# Variants of a minibinder against the PIAS4 PINIT domain

The target was the PINIT domain of the mouse E3 SUMO-protein ligase PIAS4.

Target sequence: LGRLPTKTLKPEVRLVKLPFFNMLDELLKPTELVPQSAEKLQESPCIFALTPRQVEMIRNSRELQPGVKAVQVVLRICYSDTSCPQEDQYPPNIAVKVNHSYCSVPGYYPSNKPGVEPKRPCRPINLTHLMYLSSATNRITVTWGNYGKSYSVALYLVRQL

Starting binder: GLKKELRRKAKKARRLLKKNAKKVTKLERKYVEKALDEADDVEKDHAIYFILAGLNSFINYYDQ

Folding the sequences together gives this model.
Amino acid sequence: LGRLPTKTLKPEVRLVKLPFFNMLDELLKPTELVPQSAEKLQESPCIFALTPRQVEMIRNSRELQPGVKAVQVVLRICYSDTSCPQEDQYPPNIAVKVNHSYCSVPGYYPSNKPGVEPKRPCRPINLTHLMYLSSATNRITVTWGNYGKSYSVALYLVRQL
Amino acid sequence: GLKKELRRKAKKARRLLKKNAKKVTKLERKYVEKALDEADDVEKDHAIYFILAGLNSFINYYDQ
């Protein structure tokens, strides 16, 4: 009688494990992109600052190729389906802005046809080269089209093996 | 150009996949085979960069 339930179990969105990467930190757990207006095109901001440890891990990692560090901040996007681990999937009209610059993502345009999914390839998006590698606040803005499917975004610090 | 680089990387990834068939895990195989399928179907140049990223992740790991 005096014993209370100790926790609420809610299904959470999970992303499939990335091969060839070690997960170092979860910077943003999977978070649903929520429409902000009645319009189709939406914007969702994410604000965070890297810790000194995270900055050092990036700076001290080797370059895999010019301009690409082995330790990276990656954006992952998937369906908000909690029934199984999800692969990376982009919403329609995806655009990713980091601070003052747009990140390169596969191009596609919105479809007026119901159920039409965005074109592949969908992969984690390396944001590192556009981020402030300091205590300064970083702003990531995801533009997306709201055509009925729910998507979630997550940010990870990873090491590419 | 860019499509030529993609074909070269796809060929190399296929060779490495055969060479390392016993070592490549099921998850790794699914990952690289998805990129190879995308390489066969790509119509848009800007998508090629992301396909290359997938192929290069595999190649960098197994091309020892």

All structures and binding effects described here came from computation, and none was measured.

## E38I/H46D/F50I

The first variant changed Glu38 in the binder's second helix and His46 and Phe50 in its third. The starting binder had no reliable placement on the target, so these residues had no contacts to assign. The predicted effect on binding was neutral. The variant could not be placed reliably either, and the starting binder remained the parent sequence.

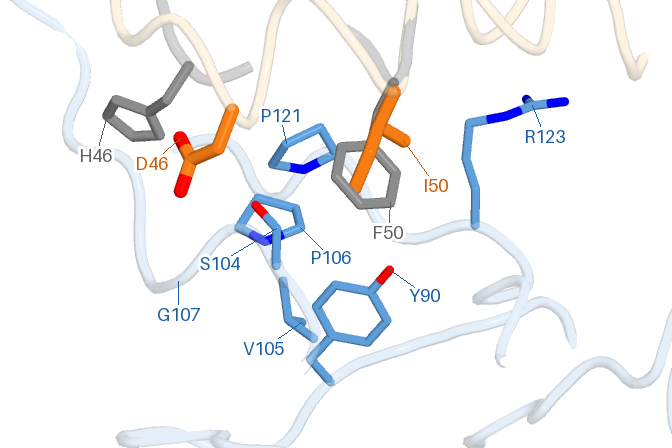
F50I and H46D near target Tyr90, Pro106, Pro121 and Arg123, with old side chains in gray, new ones in orange and target residues in blue. The close-ups each come from a single predicted structure, whose polar contacts are dashed; the text follows the consensus of the predictions, so the two can differ.

## K30R

Binder Lys30, in helix 2 and likewise without a defined partner, became arginine. The consequence was stronger predicted binding, and K30R entered the parent sequence. The binder now had a credible pose, in which Arg30 formed a salt bridge with target Glu87. Since the charge was unchanged, the benefit probably came from the longer reach and broader hydrogen-bonding edge of the guanidinium group.

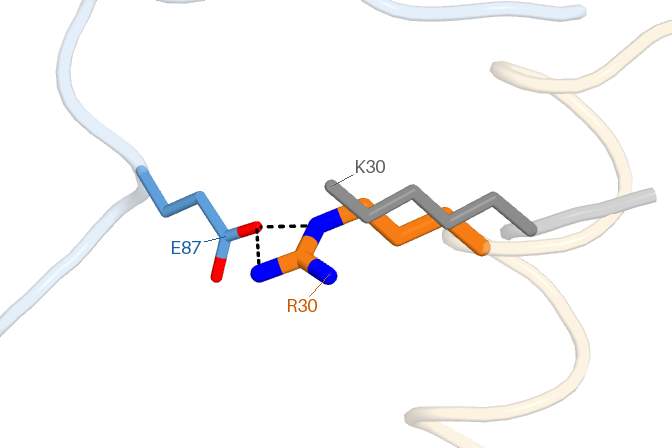
K30R beside target Glu87.

## D41W/V42M/A47V

Binder Asp41, in helix 2, had paired with target Lys119, while the binder's loop residue Val42 and helix 3 residue Ala47 lay against target Tyr109 and Pro121, respectively. Introduced together, the three changes were neutral for modelled binding and were not kept. Trp41 covered target Tyr109, Lys119 and Pro121, Met42 stayed on target Tyr109, and Val47 met target Pro106. The added packing may have been offset by the loss of salt bridges at binder positions 41 and 34.

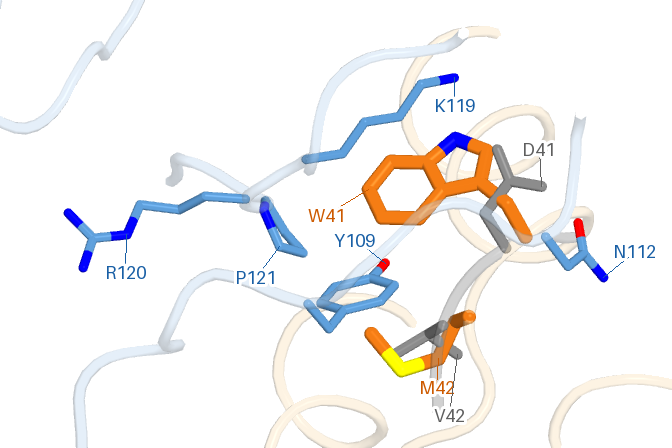
D41W and V42M with target Tyr109, Lys119 and Pro121.

## E28I/H46N/F50S

Binder Glu28, in helix 2, had rested on target Pro19 and Phe20. Binder His46 had touched target Pro106 and hydrogen-bonded to the Gly107 backbone, and binder Phe50 had covered target Ser104, Val105, Pro106 and Ile125. The effect on computed binding was strongly negative, and the parent sequence stood. The variant no longer docked convincingly. Shrinking two side chains on the same target loop may have undone the pose, but the three changes could not be judged separately.

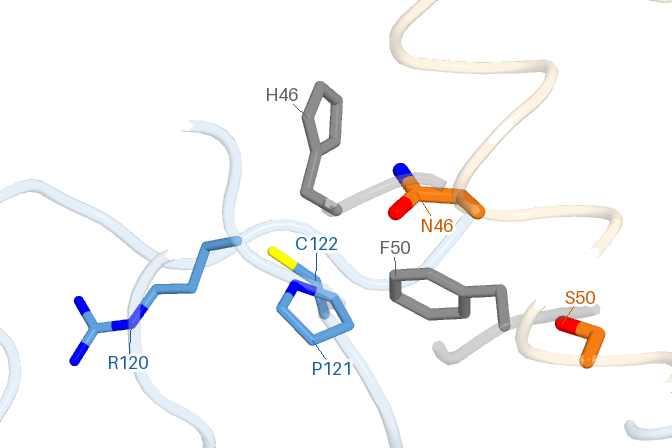
F50S and H46N near target Arg120, Pro121 and Cys122, with the old binder superimposed on the new pose.

## L52I

Leu52, in the binder's helix 3, had no persistent target contact at this stage. Exchanging it for isoleucine preserved predicted binding, and leucine was retained. Ile52 also found no lasting partner, so an isomer here probably mattered little, despite some rearranged contacts along helix 2.

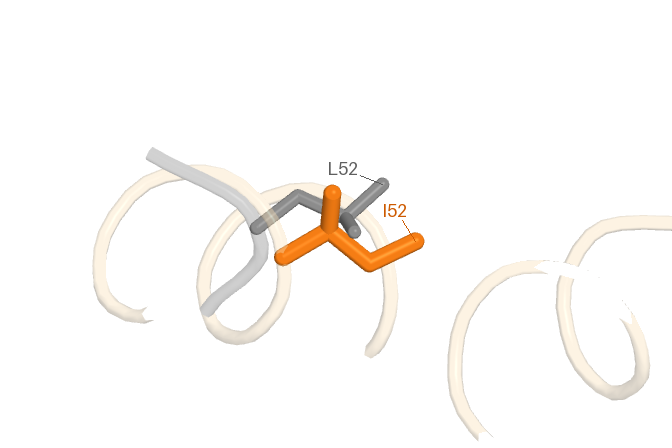
L52I, with no target residue near enough to be drawn.

## D41I/Y61M

This pair replaced binder Asp41, the salt-bridge partner of target Lys119, and binder Tyr61, which lay late in helix 3 against target Phe20 and Leu161. Introduced into this binder, it was a large improvement for predicted binding, and both changes were carried forward.

The pose shifted. Ile41 settled on target Gly107 and Tyr109, Met61 kept target Phe20, and binder Leu27, Tyr31 and Lys34 picked up target Val16, Phe21 and Pro121, respectively. A compact hydrophobe at position 41 may have suited the target loop better than aspartate or the bulky tryptophan tried earlier, although neither change was tested alone.

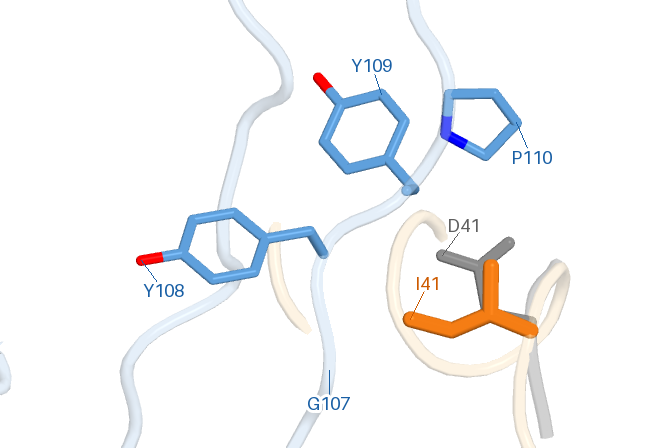
D41I against target Gly107 to Pro110, with the old binder superimposed on the new pose.

## Y31W

Binder Tyr31, in helix 2, had sat on target Pro19, Phe20 and Phe21. The effect of tryptophan on modelled binding was neutral, so tyrosine stayed. Trp31 held the same patch and extended to target Pro124, which suggested that the smaller ring already supplied most of the useful packing.

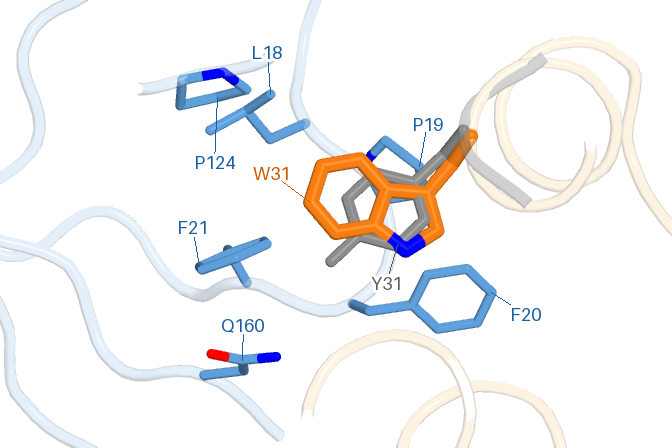
Y31W among target Pro19, Phe20, Phe21 and Pro124.

## F50E/G54S/M61K

All three changes lay in the binder's helix 3. In the shifted pose, Phe50 had contacted target Val68, Asn126 and His129, Gly54 had only grazed target Gln160, and Met61 had leaned on target Phe20. The consequence was strengthened binding in the prediction, and this variant became the parent sequence.

Glu50 remained against target Val68 and Asn126 and hydrogen-bonded to the latter. Ser54 bonded to target Arg123, and Lys61 still lay on target Phe20. Polar groups plausibly suited this partly polar surface, but no single change could be given the credit.

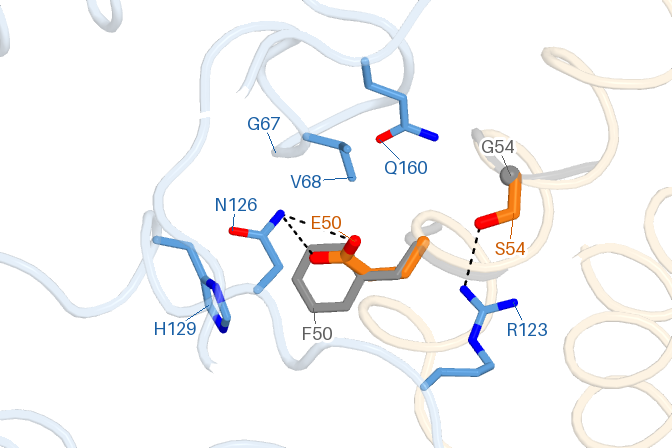
F50E and G54S with target Val68, Arg123, Asn126, His129 and Gln160.

## H46A/A53D

In helix 3, binder His46 had touched target Gly67 and hydrogen-bonded to target His129. Binder Ala53 had sat against target Leu64, its backbone bonded to target Gln160. Introduced together, these changes were a severe setback for predicted binding and were dropped.

Ala46 made no consistent contact, while Asp53 stayed by target Leu64 and hydrogen-bonded to target Gln65. Binder Leu27 and Lys34 also lost some packing. Removing the imidazole, pressing a carboxylate against a leucine, or both could have been responsible.

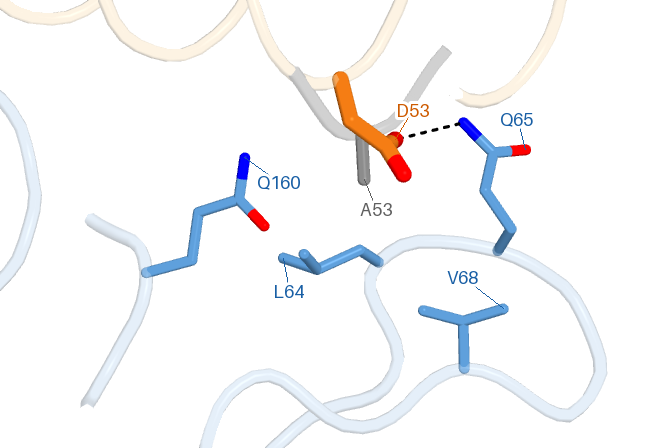
A53D near target Leu64, Gln65, Val68 and Gln160.

## E38V/F58V

Binder Glu38 had lain across target Pro106 and Pro121 and formed a salt bridge with target Arg123, while binder Phe58, in helix 3, met target Phe20. The computed effect of the two valines was neutral, and the parent sequence was unchanged. Both kept those packing partners, so neither the salt bridge nor the aromatic ring appeared essential.

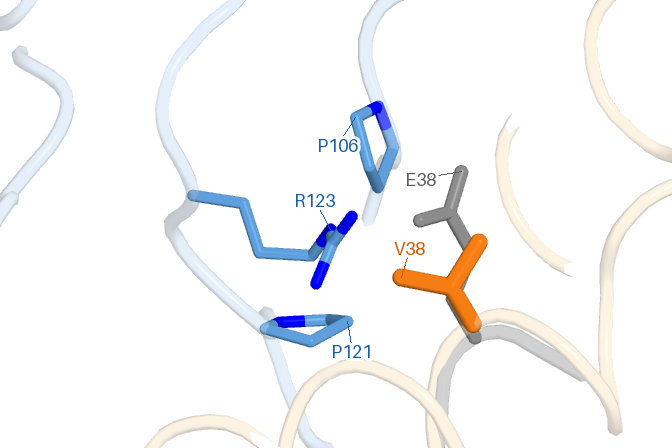
E38V with target Pro106, Pro121 and Arg123.

## S57D

Ser57, in the binder's helix 3, had touched target Phe20 and hydrogen-bonded to the backbone of target Leu161. With aspartate there, predicted binding was preserved, and the change was not adopted. Asp57 still reached Phe20 but bonded to target Gln160, which lost its bond to binder Ala53. This looked like an even trade of polar contacts.

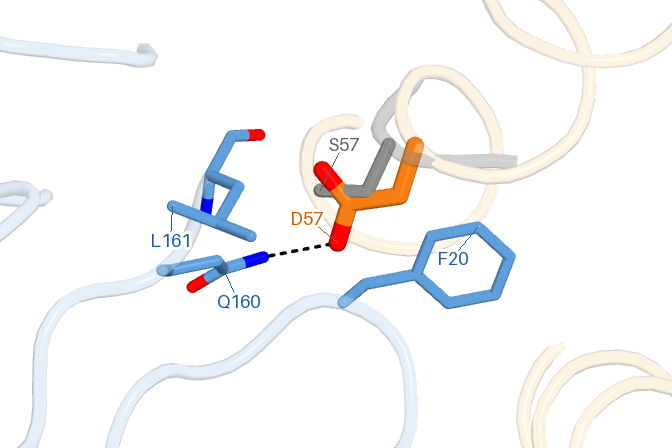
S57D beside target Phe20, Gln160 and Leu161.

## K34M

From helix 2, binder Lys34 had run along target Pro121, Cys122 and Arg123, bonding to the Cys122 backbone and pairing with target Glu87. Introduced here, methionine was a neutral change for modelled binding, and lysine stayed. Met34 kept the packing without either polar interaction, hinting that the aliphatic part of lysine did much of the work.

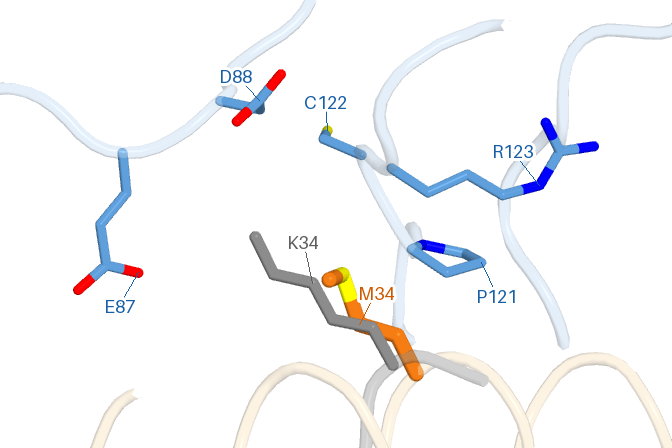
K34M with target Glu87, Pro121, Cys122 and Arg123.

## Y49M/E50T/K61Y

Along the binder's helix 3, Tyr49 had rested on target Gln65 and Pro66, Glu50 on target Val68 and Asn126, and Lys61 on target Phe20. The effect on predicted binding was neutral, and none of the changes was kept. Met49 and Tyr61 inherited the old partners, whereas Thr50 only brushed the surface and lacked the hydrogen bond to target Asn126. That bond was apparently dispensable, unless the other changes compensated.

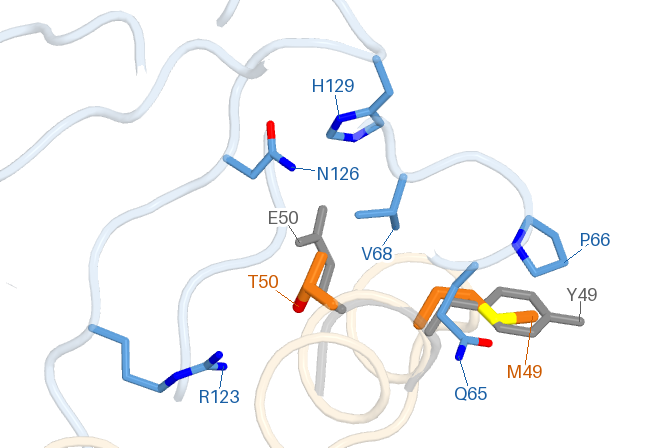
Y49M and E50T near target Gln65, Pro66, Val68 and Asn126.

## E38W

Here binder Glu38, with its contacts to target Pro106, Pro121 and Arg123, was replaced alone. The computed consequence was preserved binding, and glutamate remained. Trp38 lay against Pro106 and Arg123 of the target, and binder Asp37 gained hydrogen bonds to target Tyr109. These contacts may have balanced the lost salt bridge.

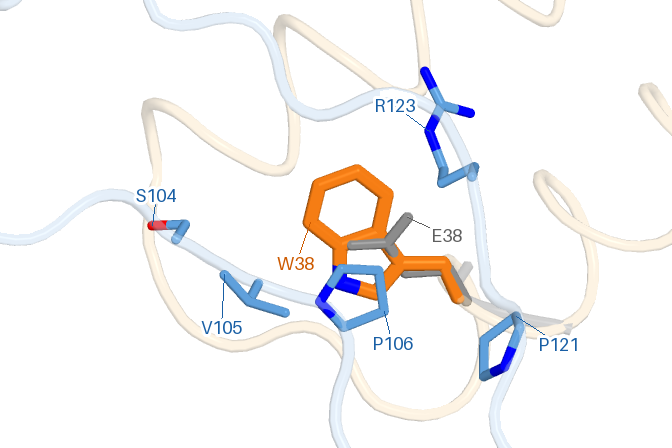
E38W among target Ser104, Pro106, Pro121 and Arg123.

## D37Y

Binder Asp37, in helix 2, had touched target Pro121. Introduced in its place, tyrosine was neutral for predicted binding and was not carried forward. The ring spanned target Tyr109 and Pro121, but binder Lys34, Glu38 and Glu50 each lost some packing, possibly cancelling the gain.

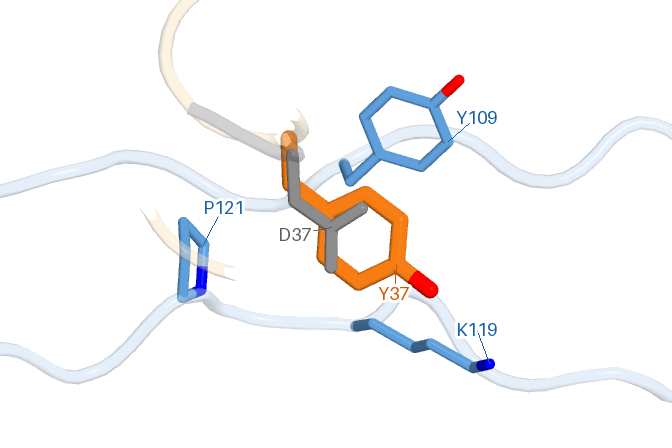
D37Y with target Tyr109, Lys119 and Pro121.

## K34R/S54L

Binder Lys34 had linked target Glu87 with the target loop around Cys122, and binder Ser54 had hydrogen-bonded to target Arg123. The modelled effect of changing both was neutral, leaving the parent sequence in place. Arg34 kept the salt bridge and added a bond to the backbone of target Asp88, while Leu54 turned to target Phe20. Binder Tyr31 came off target Phe20 and Phe21, so contacts seemed mainly to have been redistributed.

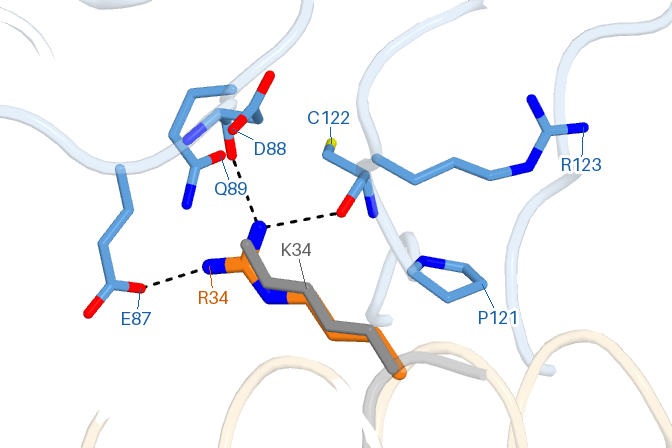
K34R near target Glu87, Asp88, Pro121 and Cys122.

## R30Y/E38W/F58L

Binder Arg30 and Glu38 had formed salt bridges with target Glu87 and Arg123, respectively, and binder Phe58 had contacted target Phe20. The three changes left predicted binding about where it was and were not retained. Tyr30 lay against target Glu87 and hydrogen-bonded to it, Trp38 covered target Ser104, Pro106 and Arg123, and Leu58 stayed on target Phe20. In this combination, a long neutral donor could apparently stand in for arginine.

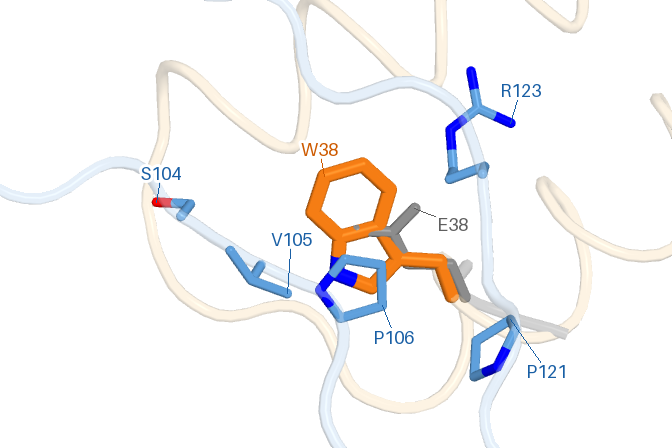
E38W against target Ser104, Pro106 and Arg123.

## The resulting binder and what the target favored

The best design overall was K30R/D41I/F50E/G54S/Y61K relative to the start. Its predicted binding was far better, and its interface was modelled with confidence.

Final sequence: GLKKELRRKAKKARRLLKKNAKKVTKLERRYVEKALDEADIVEKDHAIYEILASLNSFINKYDQ

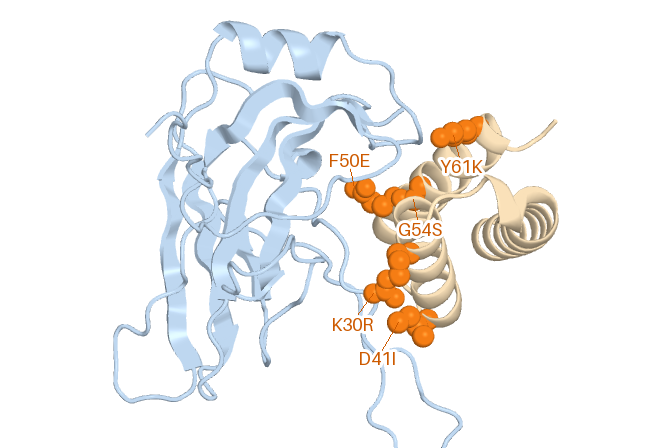
The whole final complex, with the target in pale blue, the binder in pale orange and the side chains that differ from the start as orange spheres.

The predictions favored a binder that laid helices 2 and 3 across a surface made mostly of loops. Binder Leu27, Glu28, Tyr31, Ser57, Phe58 and Lys61 surrounded the target's hydrophobic patch around Pro19 and Phe20. Either aromatic tried at position 31 served, and positions 58 and 61 accepted varied side chains with some nonpolar surface.

On helix 2, the models favored a long hydrogen-bond donor at position 30, facing target Glu87, and K30R was the only change to help on its own. They also favored the design with a compact hydrophobe at position 41, against target Gly107 and Tyr109. Positions 34 and 38 seemed to need packing more than charge. On helix 3, polar residues at 50 and 54 belonged to a beneficial combination, although each could later be replaced.

The changes to avoid were the combinations that removed binder His46 from an established interface, together with either E28I/F50S or an aspartate at position 53 beside target Leu64. As neither large predicted loss was traced to one residue, the cautious choice was to keep binder Glu28 and His46, with a small, uncharged side chain at position 53.